Side-chain substitutions in a minibinder against ribosomal protein uS9

The site on small ribosomal subunit protein uS9 poses a mixed chemical problem. Its helices expose nonpolar side chains, while its loops are rich in lysine and arginine, so a binder must cover greasy surface and accommodate positive charge at once. The starting binder has 68 residues in three helices.

Target sequence: MTDVTETEVVTESAEPREPVIIDRPIQTVGRRKEAVVRVRLVPGTGQFNLDGRTLENYFPNKVHQQLIKAPLVTVDRVDQFDIYAHLDGGGPSGQAGALRLAIARALILVQPEDRPALKKAGFLTRDPRAIERKKYGLKKARKAPQYSKR

Starting binder sequence: QTYEEFFEQFLFLLREVFGLDPDEASEDELYMYFAAYAGYDDDDPDGPFTKEEIDELFEDFLEWRRQQ

Predicted starting complex, target first:
Amino acid sequence: MTDVTETEVVTESAEPREPVIIDRPIQTVGRRKEAVVRVRLVPGTGQFNLDGRTLENYFPNKVHQQLIKAPLVTVDRVDQFDIYAHLDGGGPSGQAGALRLAIARALILVQPEDRPALKKAGFLTRDPRAIERKKYGLKKARKAPQYSKR
Amino acid sequence: QTYEEFFEQFLFLLREVFGLDPDEASEDELYMYFAAYAGYDDDDPDGPFTKEEIDELFEDFLEWRRQQ
Repeated sequence: MTDVTETEVVTESAEPREPVIIDRPIQTVGRRKEAVVRVRLVPGTGQFNLDGRTLENYFPNKVHQQLIKAPLVTVDRVDQFDIYAHLDGGGPSGQAGALRLAIARALILVQPEDRPALKKAGFLTRDPRAIERKKYGLKKARKAPQYSKR
Repeated sequence: QTYEEFFEQFLFLLREVFGLDPDEASEDELYMYFAAYAGYDDDDPDGPFTKEEIDELFEDFLEWRRQQ
């Protein structure tokens, strides 16, 4: 007798990523041209402290803001960490790129399995001018200018 | 890294991070994101690209896309 009703409870809901518990701040450096950014990533709620300023105050350009958050969005951890940064050198574009690189490096130290996704999005490349000059191997359509709008 | 890898990385970012459909975004909108992603800003003389360089790279991106 005794009915074996045991069904393993299959839990399935589309859940946010489980937080990774870190017991110490993760510190990384990112460089882009003359910009150097040093990041300290701690458990938190997604707040930025950039030399004492908020993300929006330091980088008023909203596309810069989105790009800086992009590594966190890519690995679905936007709300899991607070990010403290010291930024030096270069201008806003270089500093935004260096910060993005430093955050991506920190996320790899948090969870190494996220590296392929971060690499696929290009967040681990320091300097895009180092892009290999090999042609893309296709018939290039860089024709004599005709007239076209942009 | 190759130009094709750079262009593919940009498209991935647009779709997956910005939630933008590259086929529905205007050319001006694509340029805004492309230039910032590559590291160009009108107000940043020390960025990785000059305006002439970024404009040329963007035209190469558009041409590459037409061939896809």

All structures and effects here come from computed predictions and comparisons between them, not from measurement. Each candidate is made from, and compared with, the best design so far, called the reference. Substitutions are always in the binder.

(1) Engineered into the starting design, tyrosine 3 to glutamate tightens predicted binding. In helix 1, the tyrosine rests against target Ile131, whereas the glutamate forms a salt bridge with target Arg133. Binder Leu57 and Asp60 also engage that arginine, and binder Phe18 reaches target Ala70, though some contacts elsewhere lapse. An acid plausibly suits this basic loop better than a ring does. This candidate becomes the reference.

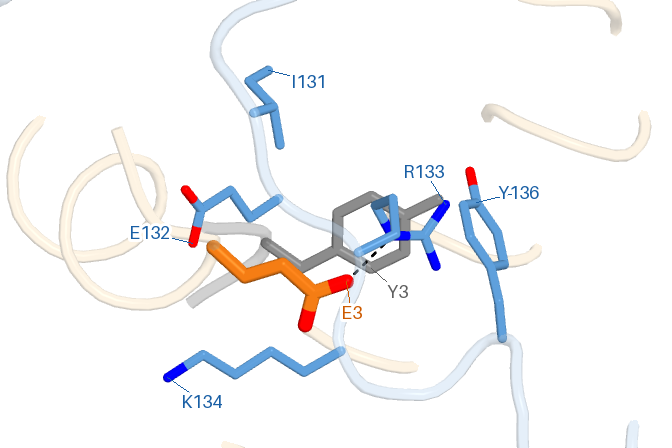
Tyrosine 3 to glutamate beside target Ile131 and Arg133, with the old side chain in gray, the new in orange and target residues in blue. Dashes in these pictures mark polar contacts in a single prediction; only those that persist from model to model count as bonds in the text.

(2) For glutamate 3 to glutamine, glutamate 27 to leucine and glutamate 63 to alanine, the computed verdict is a loss. Binder Gln3 hydrogen-bonds to target Arg133 but cannot form the salt bridge, and the other two positions have little or no contact before or after. The missing charge pair is a likely cause, although the three substitutions cannot be separated.

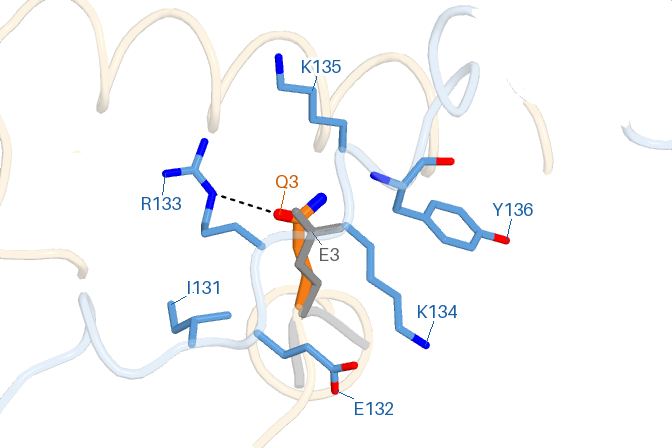
Glutamate 3 to glutamine, with target Ile131, Glu132 and Arg133.

(3) The predicted change in binding for alanine 36 to tyrosine is a large decrease. The alanine, in helix 2, sits against target Val63. The tyrosine adds contacts with target Asn61 and His64, but the binder shifts, and its Phe18 and Tyr37 part from target Ala70 and Leu67, respectively. The ring appears too bulky for this space.

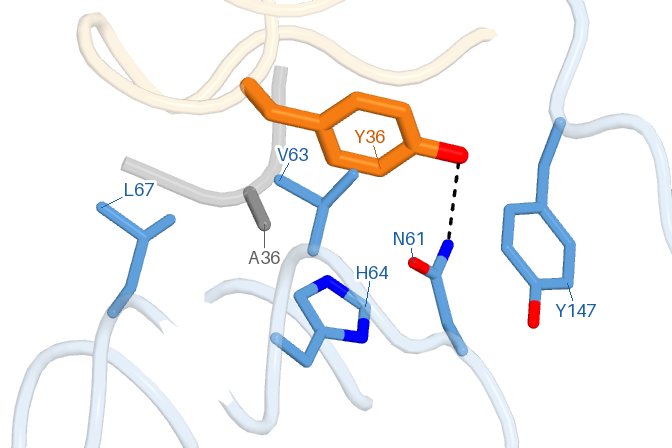
Alanine 36 to tyrosine, with target Asn61, Val63 and His64.

(4) Glutamine 1 to phenylalanine, phenylalanine 18 to histidine and glutamate 59 to isoleucine together bring a large loss in modelled complex formation. In the reference, binder Gln1 shares a backbone hydrogen bond with target Glu132, binder Phe18 covers target Gln66, Leu67 and Ala70, and binder Glu59 meets target Pro145. The candidate cannot be placed reliably, so its contacts are unknown. A polar histidine on a largely nonpolar patch is one possible cause.

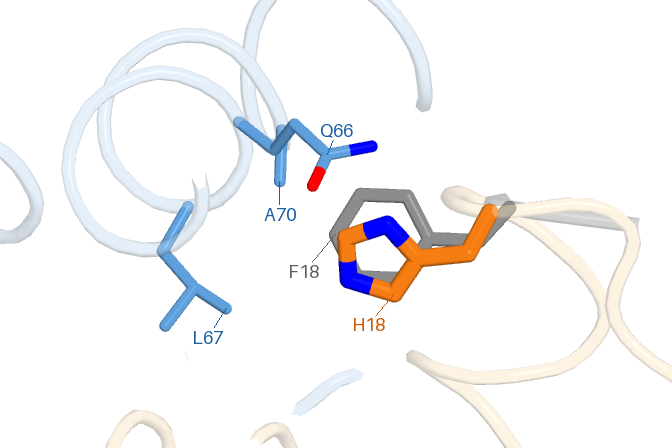
Phenylalanine 18 to histidine, laid onto the reference pose, with target Gln66, Leu67 and Ala70.

(5) Phenylalanine 12 to arginine, when placed in the reference, shifts predicted binding unfavorably. The helix 1 ring lies across target Lys120 and Ala121. Arginine keeps only the lysine contact and brings two positive charges together, so both repulsion and poorer packing may contribute.

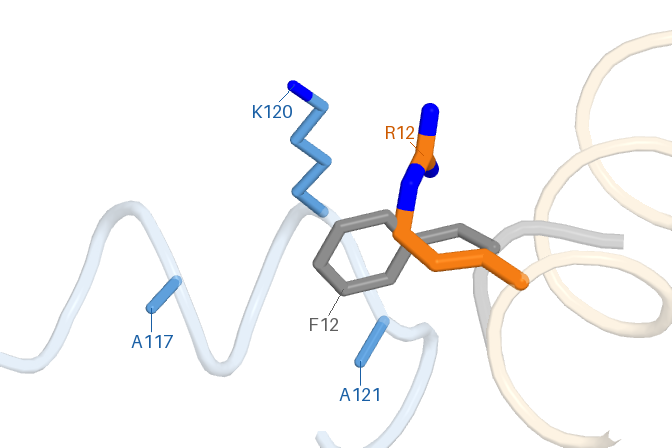
Phenylalanine 12 to arginine, with target Lys120 and Ala121.

(6) With aspartate 43 to asparagine, the modelled association seems to hold. Neither residue makes a lasting target contact from this binder loop, which may explain the tolerance. A salt bridge appears between binder Glu4 and target Lys134 without evident benefit, and the reference stays as it is.

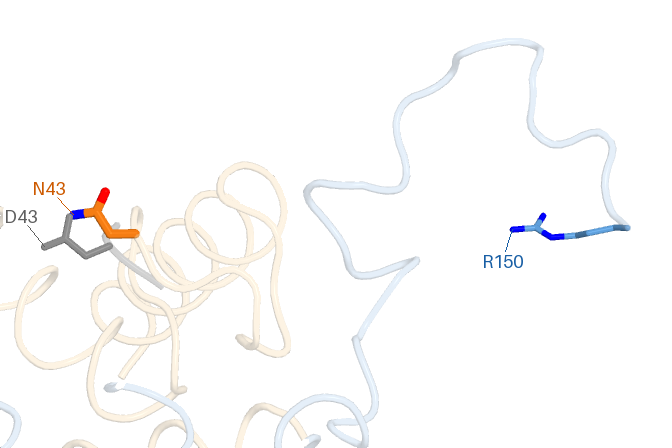
Aspartate 43 to asparagine, with target Arg150.

(7) Introduced into the reference, methionine 32 to glutamate roughly preserves predicted binding. Both side chains lean on target Val63 from helix 2, suggesting that the methylene groups of glutamate can stand in for methionine. The substitution is not carried forward.

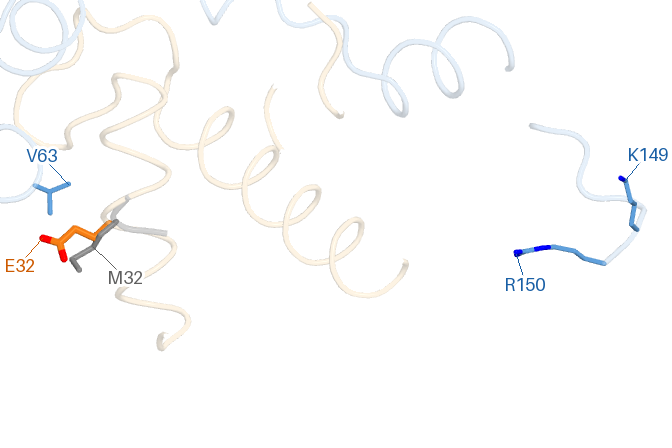
Methionine 32 to glutamate, with target Val63, Lys149 and Arg150.

(8) For glutamate 3 to aspartate, glycine 39 to glutamine and glycine 47 to glutamate, the computed verdict is a large loss. In the reference, binder Glu3 pairs with target Arg133, the backbone of binder Gly39 bonds to target Ser93, and binder Gly47 grazes target Lys33. No dependable arrangement emerges for the candidate. The shorter acid may reach less well, or the loop may need the backbone freedom of glycine, but neither idea is tested alone.

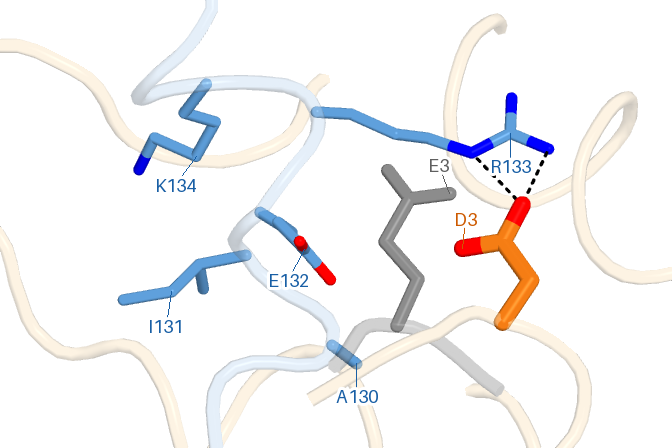
Glutamate 3 to aspartate, with target Ile131, Arg133 and Lys134.

(9) The expected change in binding for tyrosine 33 to histidine is a steep decrease. From helix 2, the tyrosine contacts target Val63 and Gln66 and hydrogen-bonds to the latter. Histidine retains only the valine contact, and binder Tyr37 loses its backbone bond to target Arg100. The length and hydroxyl of tyrosine probably matter, and new contacts from the binder loop do not compensate.

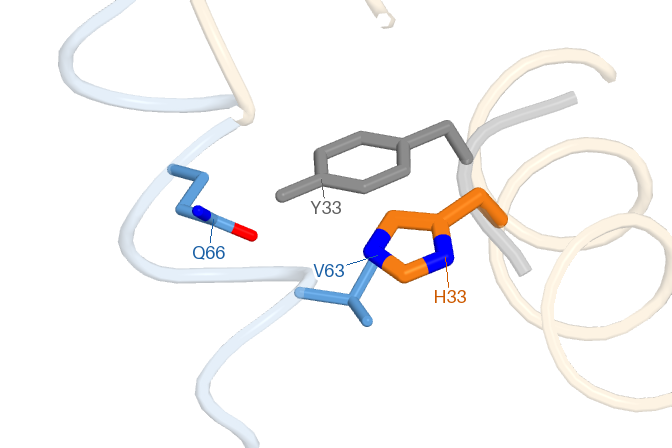
Tyrosine 33 to histidine, with target Val63 and Gln66.

(10) The consequence of glutamine 9 to tyrosine for modelled complex formation is a large loss. The glutamine, in helix 1, fits against target Ala121 and Gly122. A rigid ring may lack room so near the target backbone, but the candidate's placement is too uncertain to confirm this.

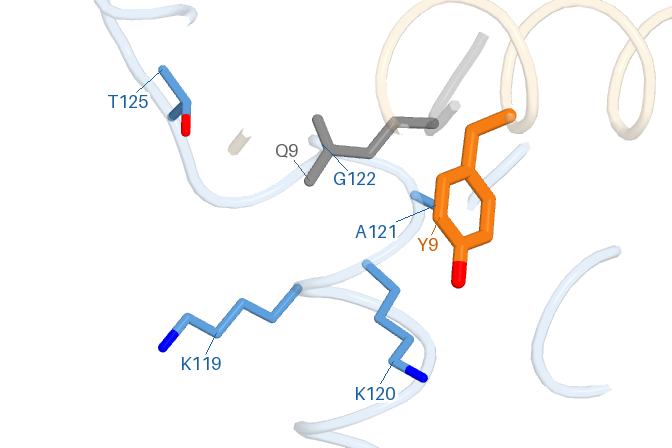
Glutamine 9 to tyrosine, with target Lys119, Ala121 and Gly122.

(11) Placed in the reference, phenylalanine 12 to aspartate shifts predicted binding sharply for the worse. The ring's packing against target Lys120 and Ala121 disappears, and the aspartate finds no stable partner despite the nearby lysine. Since both charges fare poorly here, the position seems to depend on packing more than on charge.

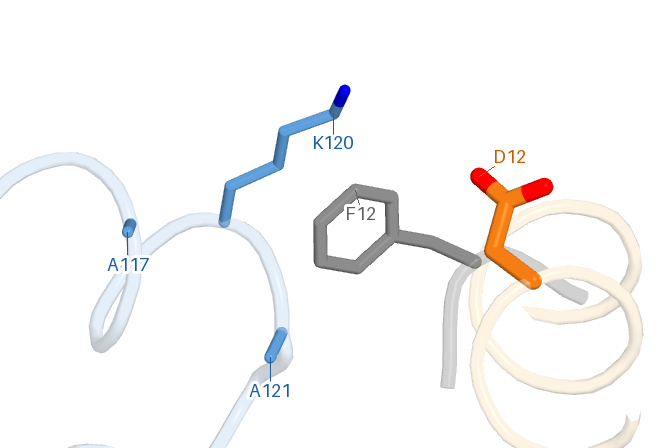
Phenylalanine 12 to aspartate, with target Lys120 and Ala121.

(12) With aspartate 41 to arginine, phenylalanine 49 to isoleucine and glutamate 63 to alanine, the modelled association seems to deteriorate greatly. In the binder loop, position 41 trades a hydrogen bond to target His64 for simple packing, position 49 loses a faint contact with target Ile131, and Asp44 lets go of target Ser93 and Gly94. Binder position 63 remains unengaged. A disturbed loop and a less acidic binder are plausible causes, with no single substitution implicated.

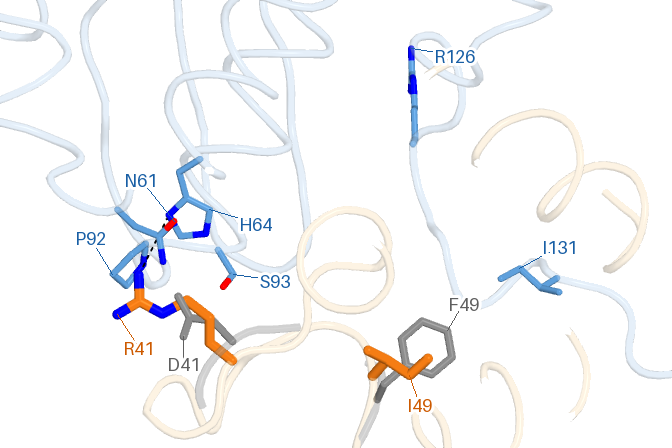
Aspartate 41 to arginine and phenylalanine 49 to isoleucine, with target His64, Ser93 and Ile131.

(13) Built into the reference, glycine 47 to tyrosine loosens predicted binding. Either loop residue only brushes target Lys33, so the local contacts do not explain the result. Binder Tyr37 loses its bond to target Arg100 and binder Asp44 leaves target Pro92, hinting at an indirect effect through loop shape.

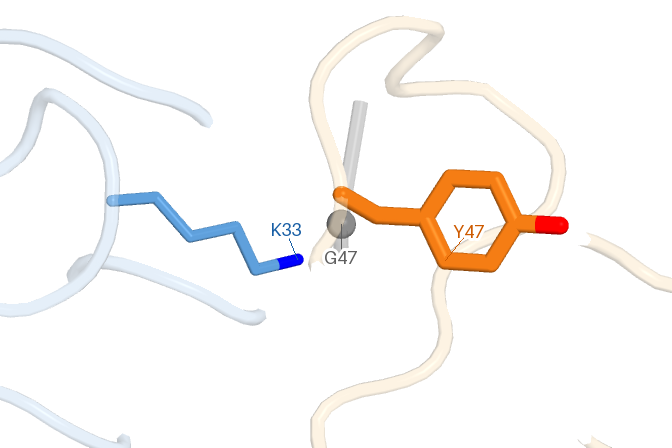
Glycine 47 to tyrosine, with target Lys33.

(14) For phenylalanine 58 to asparagine, the computed verdict is a loss. The helix 3 phenylalanine lies against target Tyr147, whereas the small, polar asparagine has no persistent contact. Packing between the two rings probably helps secure this end of the target.

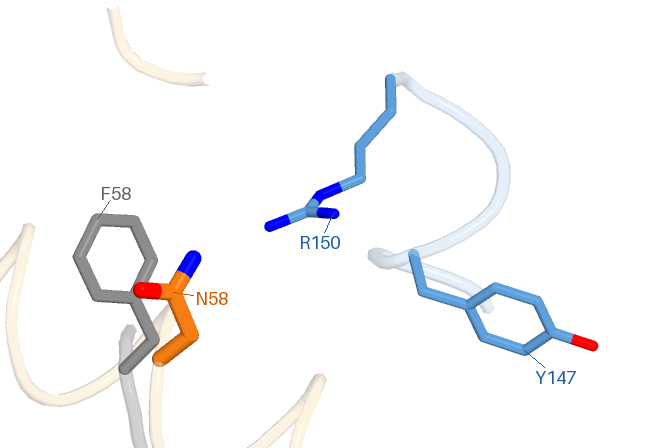
Phenylalanine 58 to asparagine, with target Tyr147 and Arg150.

(15) The predicted change in binding for proline 48 to methionine is essentially none. The loop proline touches target Pro128, and methionine extends to target Arg32, Lys33, Asp127 and Arg129 as well. The cost of ordering a flexible side chain may offset the wider contact. The reference is retained.

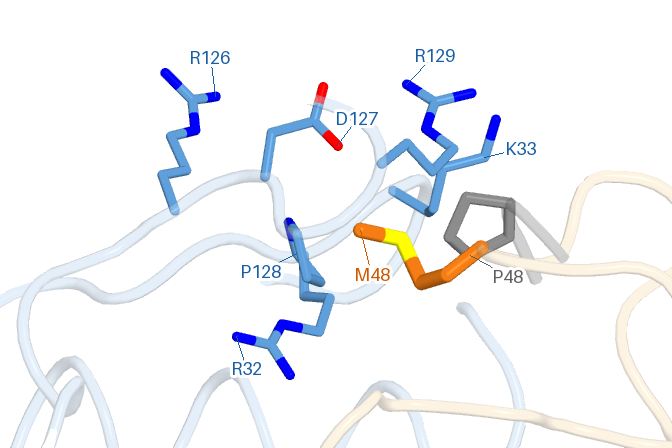
Proline 48 to methionine, with target Arg32, Lys33, Pro128 and Arg129.

(16) Phenylalanine 12 to tyrosine, phenylalanine 18 to leucine and phenylalanine 49 to leucine together bring a gain in modelled complex formation. Binder Tyr12 keeps the ring against target Lys120 and Ala121, binder Leu18 only skims target Gln66, Leu67 and Ala70, and binder Leu49 gives up a marginal contact with target Ile131. Binder Ala36 and Tyr37 also lose some packing. These contacts do not account for the gain, and no substitution can be credited alone. All three are carried forward.

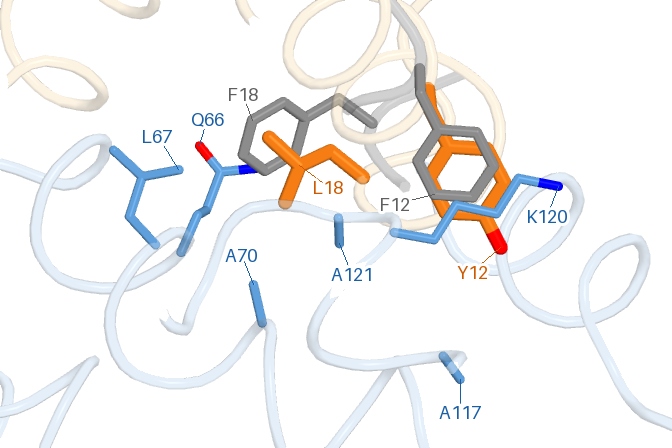
Phenylalanine 18 to leucine and phenylalanine 12 to tyrosine, with target Gln66, Leu67, Ala70, Lys120 and Ala121.

Candidate 16 is the best design overall, differing from the start by Glu3, Tyr12, Leu18 and Leu49. It is predicted to bind far better than the starting design, and its interface is modelled with confidence.

Final binder sequence: QTEEEFFEQFLYLLREVLGLDPDEASEDELYMYFAAYAGYDDDDPDGPLTKEEIDELFEDFLEWRRQQ

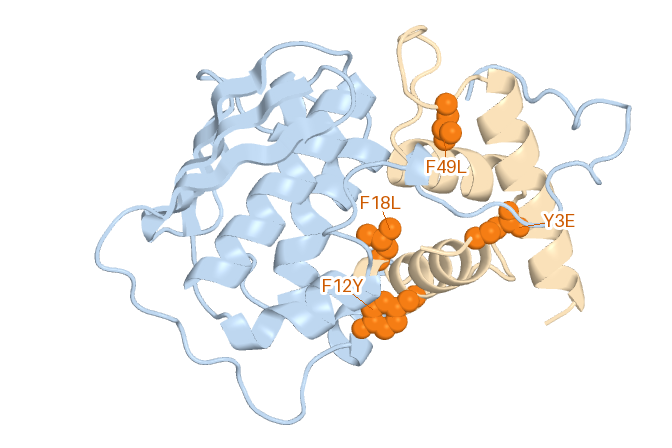
The final complex, with the target in pale blue, the binder in pale orange and side chains that differ from the start as orange spheres.

The predictions favor a binder that offers acids to the target's basic loops and well-fitted rings to its packing surfaces. Glutamate is preferred at binder position 3, opposite target Arg133. In the final model, binder Asp28 and Asp60 form further salt bridges and binder Leu13 and Val17 cover nonpolar surface, although these positions are untested. The predictions also favor an aromatic residue at position 12 against target Lys120 and Ala121, tyrosine at 33 for target Gln66, and phenylalanine at 58 against target Tyr147. Position 18 appears to suit a nonpolar side chain, on evidence from combined substitutions only, while positions 32, 43 and 48 tolerate the replacements tried. The changes to avoid, on the same predictions, are a charge at position 12, a small polar residue at 58, and a bulky ring in place of binder Gln9, Ala36 or Gly47.